The target was a DUF3024 domain-containing protein from an unclassified Shewanella, and its sequence here may be just one domain.

Target sequence: MAISEFEIKRCEKELDKFIDEHRPPVHVRDQLDISYQIENQSVVLFEIRANFRNPSEKLDIPIAKATYVKTQKVWKIYWQKSDLKWHVYEPVATVKHLEDFLNVVGQNEYDCFFS

Starting binder, a 64-residue minibinder: QEFTKAEKVQLAALERIAFKYLDNEEKAIKLAEKKAKSLSDDPKIVKRFKDYFNEFFEYLKARQ

Predicted complex (target, then binder):
Amino acid sequence: MAISEFEIKRCEKELDKFIDEHRPPVHVRDQLDISYQIENQSVVLFEIRANFRNPSEKLDIPIAKATYVKTQKVWKIYWQKSDLKWHVYEPVATVKHLEDFLNVVGQNEYDCFFS
Amino acid sequence: QEFTKAEKVQLAALERIAFKYLDNEEKAIKLAEKKAKSLSDDPKIVKRFKDYFNEFFEYLKARQ
Repeated sequence: MAISEFEIKRCEKELDKFIDEHRPPVHVRDQLDISYQIENQSVVLFEIRANFRNPSEKLDIPIAKATYVKTQKVWKIYWQKSDLKWHVYEPVATVKHLEDFLNVVGQNEYDCFFS
Repeated sequence: QEFTKAEKVQLAALERIAFKYLDNEEKAIKLAEKKAKSLSDDPKIVKRFKDYFNEFFEYLKARQ
């Protein structure tokens, strides 16, 4: 079941703030930036990296995902390992609010995000 | 000669070291070598990763 349009706008406001607070300086952004996508019941954070040998080529590297579980009213937190698969983020598997997910990623206490 | 998709993800880890320690080249090189060795037991692949890191690090320095 998809996130409602009202809830999407609330999520976007929080996500836009996170991006603004954590994105690299403007002069770096052609080489490295961060962004998000809201897809169904999930929010995905990713890096955008240019290939410095071919700058028109850009790669989106997923960092973290939060999936809302409506029946439990929590967000499940995942990270992507080098196997390119999503794994539960064991140190903090669930949080109640999207802001809590963003704080967990921003703190990056165990260096899992961006590894 | 071209890196695989999996290797491109691994190269991002090296690029993050370069960005984080751009102002400390000695530390950046040391950490990049450690990371490259953790990613592969094959000395040829480790060398390719280290060569990539050195080229990328010089690229970032030139952009400053």

The site on the target combined hydrophobic residues (Val28, Leu32, Phe52, Leu59, Ile61, Leu84, Phe114) with charged and polar ones (Asp30, Gln31, Glu47, Arg49, Arg53). The binder met it with helices 1 and 3.

All structures and binding outcomes here were computed, not measured. Each candidate was made from, and compared with, the best design so far, called the parent sequence.

## Candidate 1: positions 55 and 63

Phenylalanine in place of Glu55, with lysine in place of Arg63, greatly weakened predicted binding. In the parent, Glu55 lay against the target's Phe52 and paired with its Arg53, while Arg63 bonded to the target's Asp30 and His27 backbone. The candidate could not be placed reliably, so losing these helix 3 links was only a plausible cause.

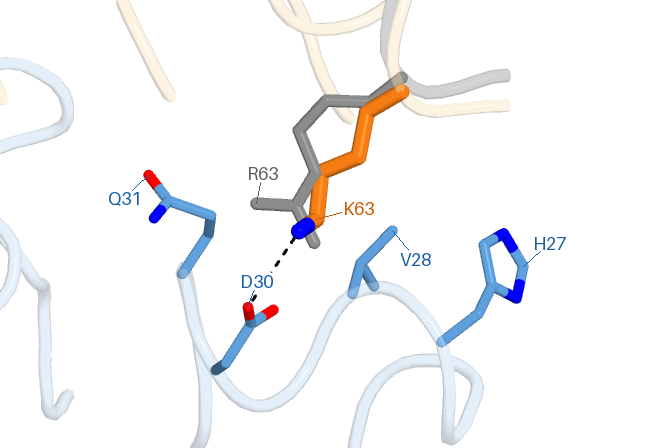
Lysine (orange) in place of Arg63 (gray), with the target's His27, Val28, Asp30 and Gln31 in blue. Here and below, any dashes link polar atoms that lie close in one sampled model; the text counts only contacts that most of the models share.

## Candidate 2: positions 55 and 63

For predicted binding, lysine in place of Glu55 with glutamine in place of Arg63 was highly detrimental. Again no trustworthy pose emerged. Lysine would bring a positive charge toward the target's Arg53, and neutral glutamine could not form a salt bridge with its Asp30.

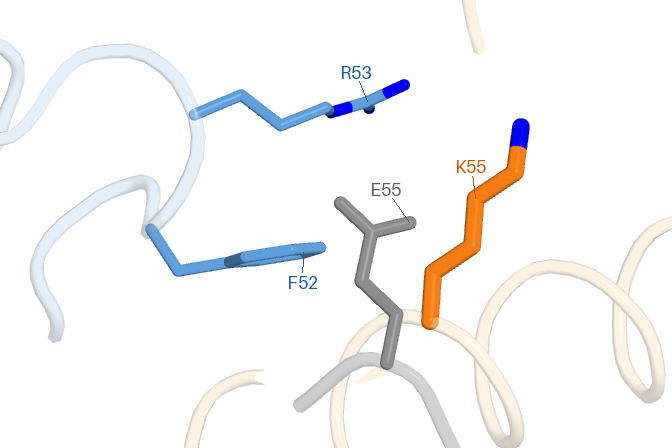
Lysine in place of Glu55, with the target's Phe52 and Arg53.

## Candidate 3: positions 26 and 59

With lysine in place of Glu26 and phenylalanine in place of Tyr59, modelled binding stayed about level. Position 26, in helix 2, made no lasting target contact either way. Phenylalanine gave up tyrosine's hydrogen bond to the target's Gln31 but still rested against Gln31 and Phe52, suggesting that the hydroxyl was dispensable. The parent was kept.

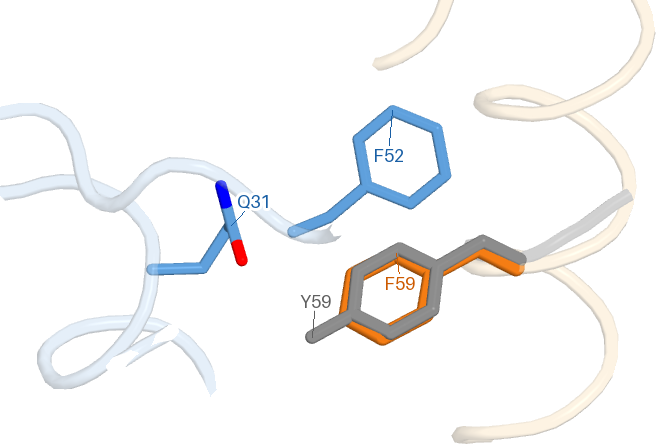
Phenylalanine in place of Tyr59, with the target's Gln31 and Phe52.

## Candidate 4: positions 8, 19 and 59

When glutamine in place of Lys8, isoleucine in place of Phe19 and phenylalanine in place of Tyr59 were applied, the interaction was predicted to strengthen. Gln8 lost lysine's salt bridge to the target's Glu57 and only grazed the surface. Ile19 kept the hydrophobic contact with the target's Val28 and Leu32, and Phe59 sat as in candidate 3.

Along helix 1, Lys5, Val9 and Leu11 gained contacts with the target's Leu59, Ile61 and Arg49, respectively. Ala12 eased off Arg49, and the binder's Arg16 no longer lay near that like charge. The helix may have settled into a better fit, though no single change could be credited. This became the parent sequence.

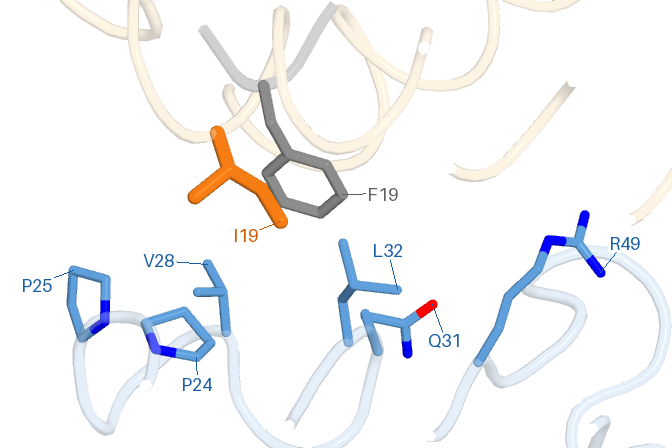
Isoleucine in place of Phe19, with target residues including Val28 and Leu32.

## Candidate 5: positions 8 and 16

Adding aspartate in place of Gln8 and phenylalanine in place of Arg16 was expected to make binding much weaker. Asp8 met the target's Leu59, a poor partner for a charge. Phe16 still lay against the target's Leu32 and Phe114, but lacked arginine's salt bridge to Glu47 and hydrogen bond to the Phe114 backbone. Hydrophobic contact apparently could not replace those polar links.

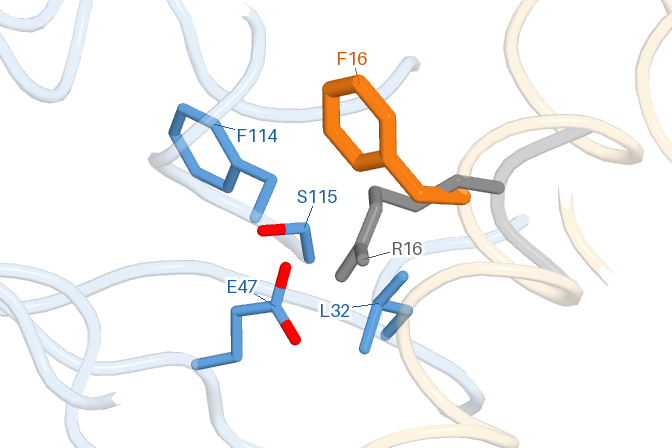
Phenylalanine in place of Arg16, with the target's Leu32, Glu47, Phe114 and Ser115.

## Candidate 6: positions 9, 12 and 19

Tryptophan in place of Val9, glutamine in place of Ala12 and leucine in place of Ile19 sharply weakened modelled binding. In the parent, Val9 rested on the target's Ile61, Ile19 on its Val28 and Leu32, and Ala12 just skimmed the surface. Larger side chains at 9 and 12 may have crowded helix 1, but no dependable pose was found to confirm it.

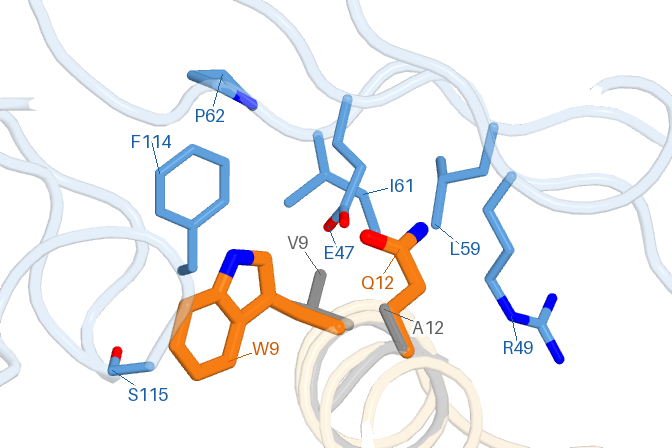
Tryptophan in place of Val9 and glutamine in place of Ala12, overlaid on the parent's pose near the target's Glu47, Arg49, Leu59 and Ile61.

## Candidate 7: positions 5, 55 and 59

As far as predicted binding went, glycine in place of Lys5, leucine in place of Glu55 and methionine in place of Phe59 were very detrimental together. Gly5 let go of the target's Leu59. Leu55 lost the salt bridge to its Arg53 and hardly reached Phe52, while Met59 kept the old contacts. The binder's Arg16, Tyr52 and Phe56 also lost packing, suggesting that both helices had loosened.

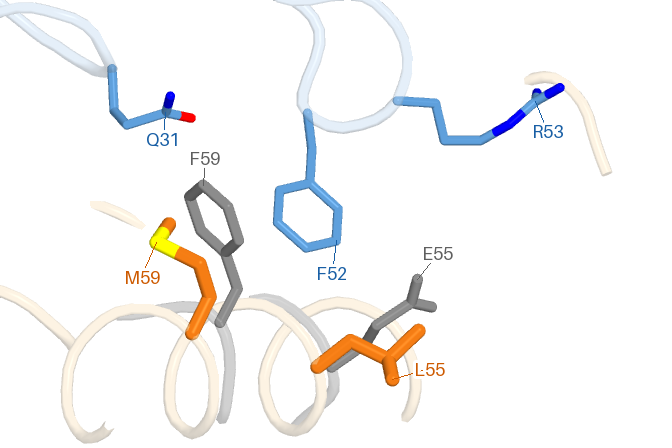
Methionine in place of Phe59 and leucine in place of Glu55, with the target's Gln31, Phe52 and Arg53.

## Candidate 8: positions 5 and 6

With leucine in place of Lys5 and lysine in place of Ala6, computed affinity rose. Lys5 had rested on the target's Leu59, whereas Leu5 reached both Leu59 and Leu84, a natural setting for a hydrophobic side chain. Lys6 brushed the target's Ser82 and Leu84, where alanine had made no lasting contact. Leucine seemed the likelier contributor, and both changes passed into the parent sequence.

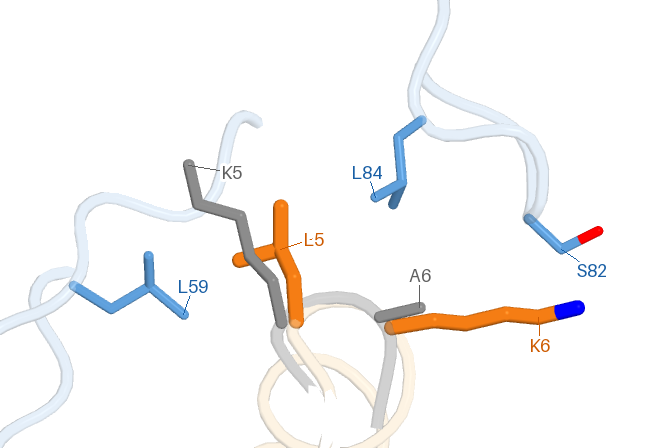
Leucine in place of Lys5 and lysine in place of Ala6, with the target's Leu59, Ser82 and Leu84.

## Candidate 9: positions 55 and 59

When tyrosine in place of Glu55 and histidine in place of Phe59 were applied, the interaction was predicted to weaken severely. Both rings lay against the target's Phe52, but Tyr55 made no salt bridge to its Arg53, and the smaller, more polar His59 lost Gln31. The binder's Tyr52 also left Arg53. Touching the target's Phe52 was apparently not enough.

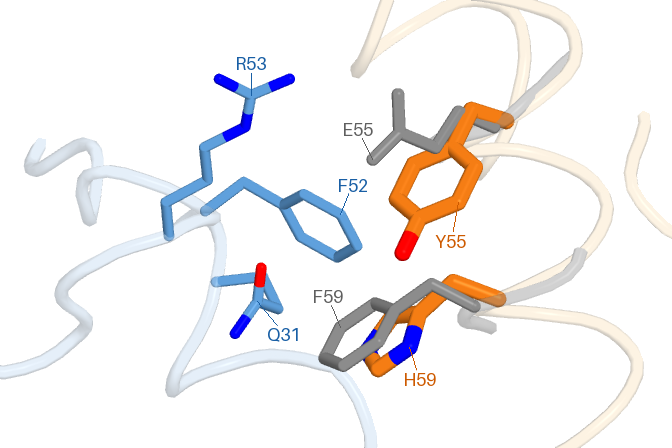
Histidine in place of Phe59 and tyrosine in place of Glu55, with the target's Gln31, Phe52 and Arg53.

## Candidate 10: positions 52 and 63

Introducing glycine in place of Tyr52 and asparagine in place of Arg63 made predicted binding far weaker. Tyr52 had hydrogen-bonded to the target's Arg49 and lain against its Phe52 and Arg53, none of which glycine retained. Asn63 lost the salt bridge to the target's Asp30 and only grazed His27. Helix 3 thus lost its hold at both ends of its contact face.

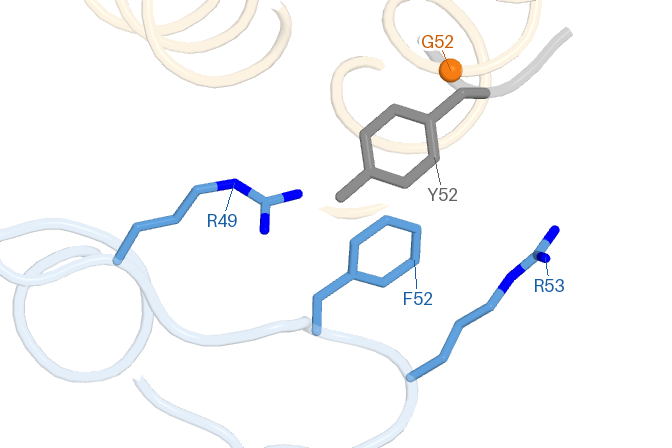
Glycine in place of Tyr52, with the target's Arg49, Phe52 and Arg53.

## Candidate 11: positions 15 and 43

Aspartate in place of Glu15, with lysine in place of Pro43, improved predicted binding. The shorter Asp15 kept the salt bridge to the target's Arg49 without packing against it, and position 43 stayed out of steady contact. The binder's Val9 gained the target's Leu84, while its Tyr52 left Arg53. These contacts did not clearly explain the gain. Both changes were carried into the parent sequence.

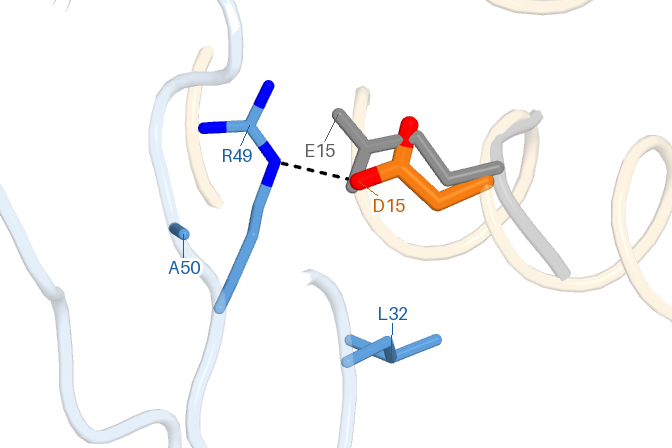
Aspartate in place of Glu15, with the target's Leu32, Arg49 and Ala50.

## Candidate 12: positions 13 and 59

For modelled binding, tyrosine in place of Ala13 with methionine in place of Phe59 was strongly detrimental. Tyr13 pressed against the target's Ser115, which alanine had scarcely reached, and Met59 still met the target's Gln31 and Phe52. No lost contact explained the result, though tyrosine may have been too bulky, or flexible methionine a poor substitute for a flat ring.

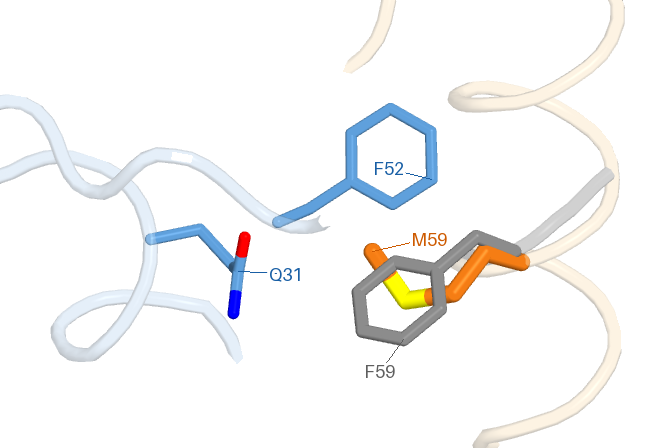
Methionine in place of Phe59, with the target's Gln31 and Phe52.

## Candidate 13: positions 11, 52 and 56

With alanine in place of Leu11, aspartate in place of Tyr52 and tyrosine in place of Phe56, predicted binding fell steeply. Ala11 barely reached the target's Arg49, where leucine had packed. Asp52 formed a salt bridge with the target's Arg53 but gave up the Arg49 hydrogen bond and Phe52 contact. Tyr56 kept its predecessor's partners. The new charge pair apparently could not offset the losses.

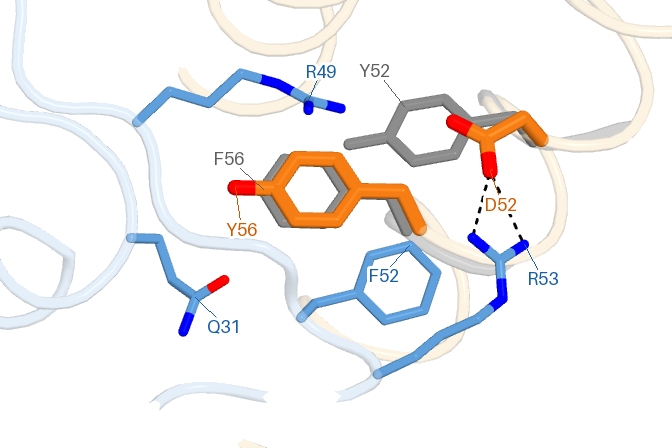
Aspartate in place of Tyr52 and tyrosine in place of Phe56, with the target's Gln31, Arg49, Phe52 and Arg53.

## Candidate 14: positions 6, 11 and 55

When arginine in place of Lys6, phenylalanine in place of Leu11 and threonine in place of Glu55 were applied, the modelled interaction weakened greatly. Arg6 remained peripheral, and Phe11 stayed on the target's Arg49. The binder's Gln8 and Ala12 gained packing, while Val9 lost the target's Leu84. Thr55 kept the target's Phe52 but not the Arr53-facing charge, making that lost salt bridge a recurring suspect.

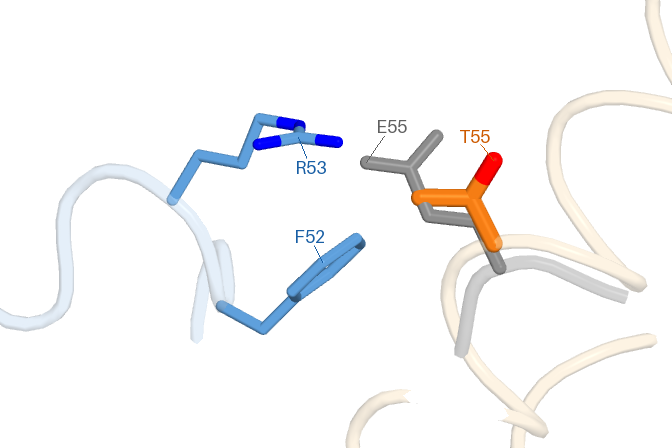
Threonine in place of Glu55, with the target's Phe52 and Arg53.

## Candidate 15: positions 9 and 60

Adding leucine in place of Val9 and phenylalanine in place of Leu60 was expected to make binding much weaker. Leu9 reached the target's Leu59 as well as Ile61 and Leu84, and Phe60 rested on its Val28, which leucine had only brushed. However, the binder's Phe59 lost the target's Gln31. The extra bulk may have disturbed the fit even as it added contacts.

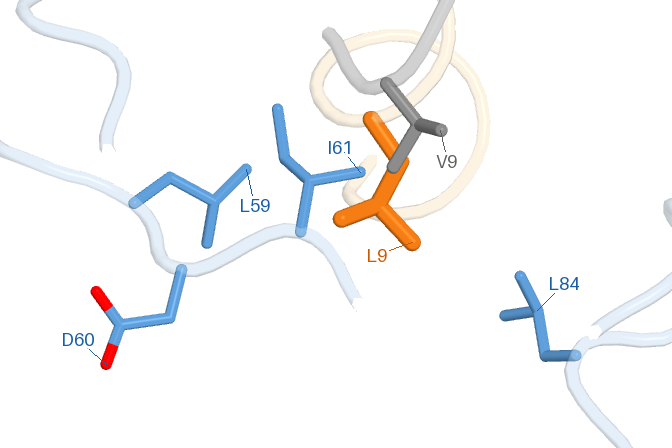
Leucine in place of Val9, with the target's Leu59, Asp60, Ile61 and Leu84.

## Candidate 16: positions 15 and 52

Arginine in place of Asp15, with serine in place of Tyr52, drastically weakened predicted binding. Both original residues had bonded to the target's Arg49. The candidate had no reliable pose, but arginine would be expected to repel Arg49, and serine had no ring to lay against the target's Phe52.

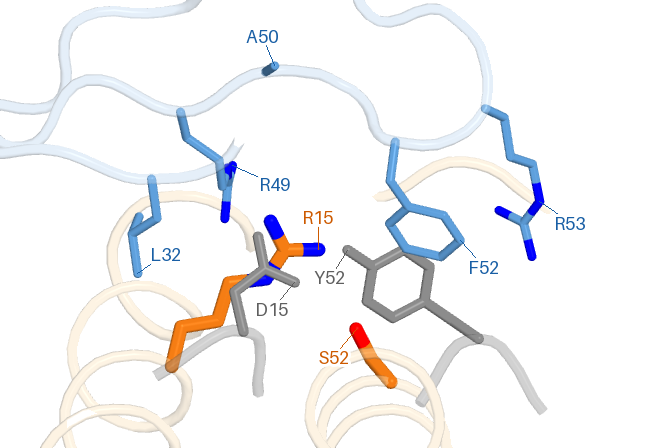
Arginine in place of Asp15 and serine in place of Tyr52, with target residues including Arg49, Phe52 and Arg53.

## Candidate 17: positions 5, 15 and 52

In terms of computed affinity, lysine in place of Leu5, leucine in place of Asp15 and tryptophan in place of Tyr52 were highly detrimental together. Lys5 kept the target's Leu84 but lost Leu59. Leu15 traded the Arg49 salt bridge for packing on the target's Leu32 and Arg49, and Trp52 kept the target's Phe52 without the Arg49 hydrogen bond.

The binder's Lys6 and Gln8 gained contacts, including a backbone hydrogen bond between Gln8 and the target's Arg49, while Leu11 and Arg16 lost packing. Removing Arg49's established polar partners probably contributed to the decline.

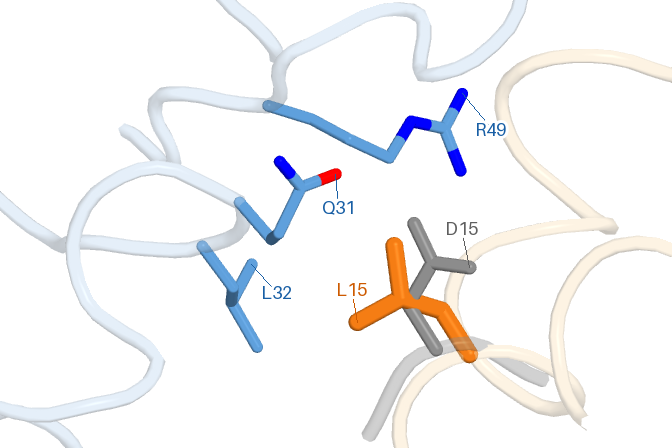
Leucine in place of Asp15, with the target's Gln31, Leu32 and Arg49.

## Candidate 18: positions 8 and 9

With tyrosine in place of Gln8 and aspartate in place of Val9, predicted binding fell sharply. Tyr8 settled on the target's Leu59, which the binder's Leu5 lost. Asp9 only skimmed the target's Leu59, Ile61 and Leu84, whereas valine had nestled against the latter two. A charge was probably ill suited to this hydrophobic patch.

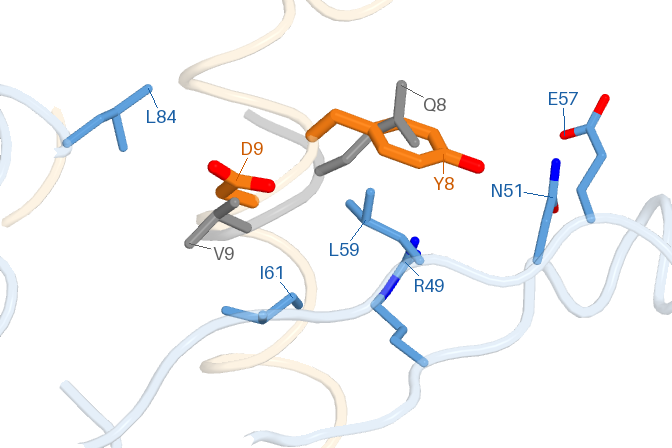
Aspartate in place of Val9 and tyrosine in place of Gln8, with target residues including Leu59, Ile61 and Leu84.

## The resulting design

The best design was candidate 11, which also carried the changes from candidates 4 and 8. It was predicted to bind far better than the starting binder, with a confidently modelled interface.

Final sequence: QEFTLKEQVQLAALDRIAIKYLDNEEKAIKLAEKKAKSLSDDKKIVKRFKDYFNEFFEFLKARQ

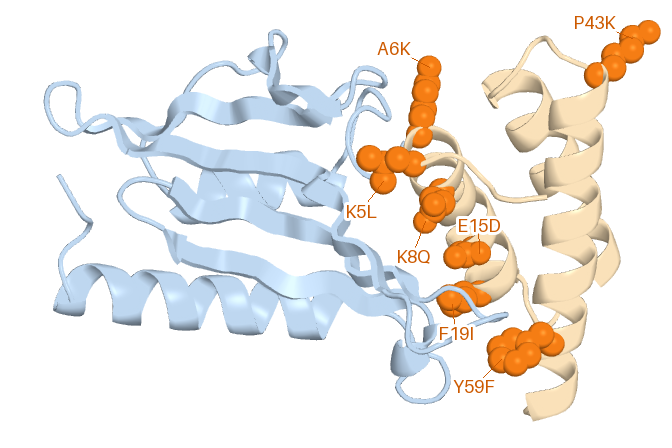
The final complex, with the target pale blue, the binder pale orange and the side chains that differ from the start as orange spheres.

## What the target wants

On helix 1, the predictions favored aliphatic side chains against the hydrophobic patches: Leu5 and Val9 on the target's Leu59, Ile61 and Leu84, and Ile19 on its Val28 and Leu32. They favored Leu11 and an acid at 15, aspartate in the best design, against the target's Arg49. Arginine was preferred at 16, where it engaged the target's Glu47 and Phe114 backbone.

On helix 3, they favored Tyr52, Phe56 and Phe59 around the target's Phe52, with Tyr52 also bonding to Arg49 and the two phenylalanines covering Gln31. Glu55 and Arg63 supplied opposite charges for the target's Arg53 and Asp30.

Because changes always came in groups, the individual preferences remain inferences. The predictions argued against removing the charge pairs of binder positions 15, 16, 55 and 63, replacing Tyr52, putting methionine or histidine at 59, placing a charge at 9, or adding bulk at 9, 12, 13 and 60.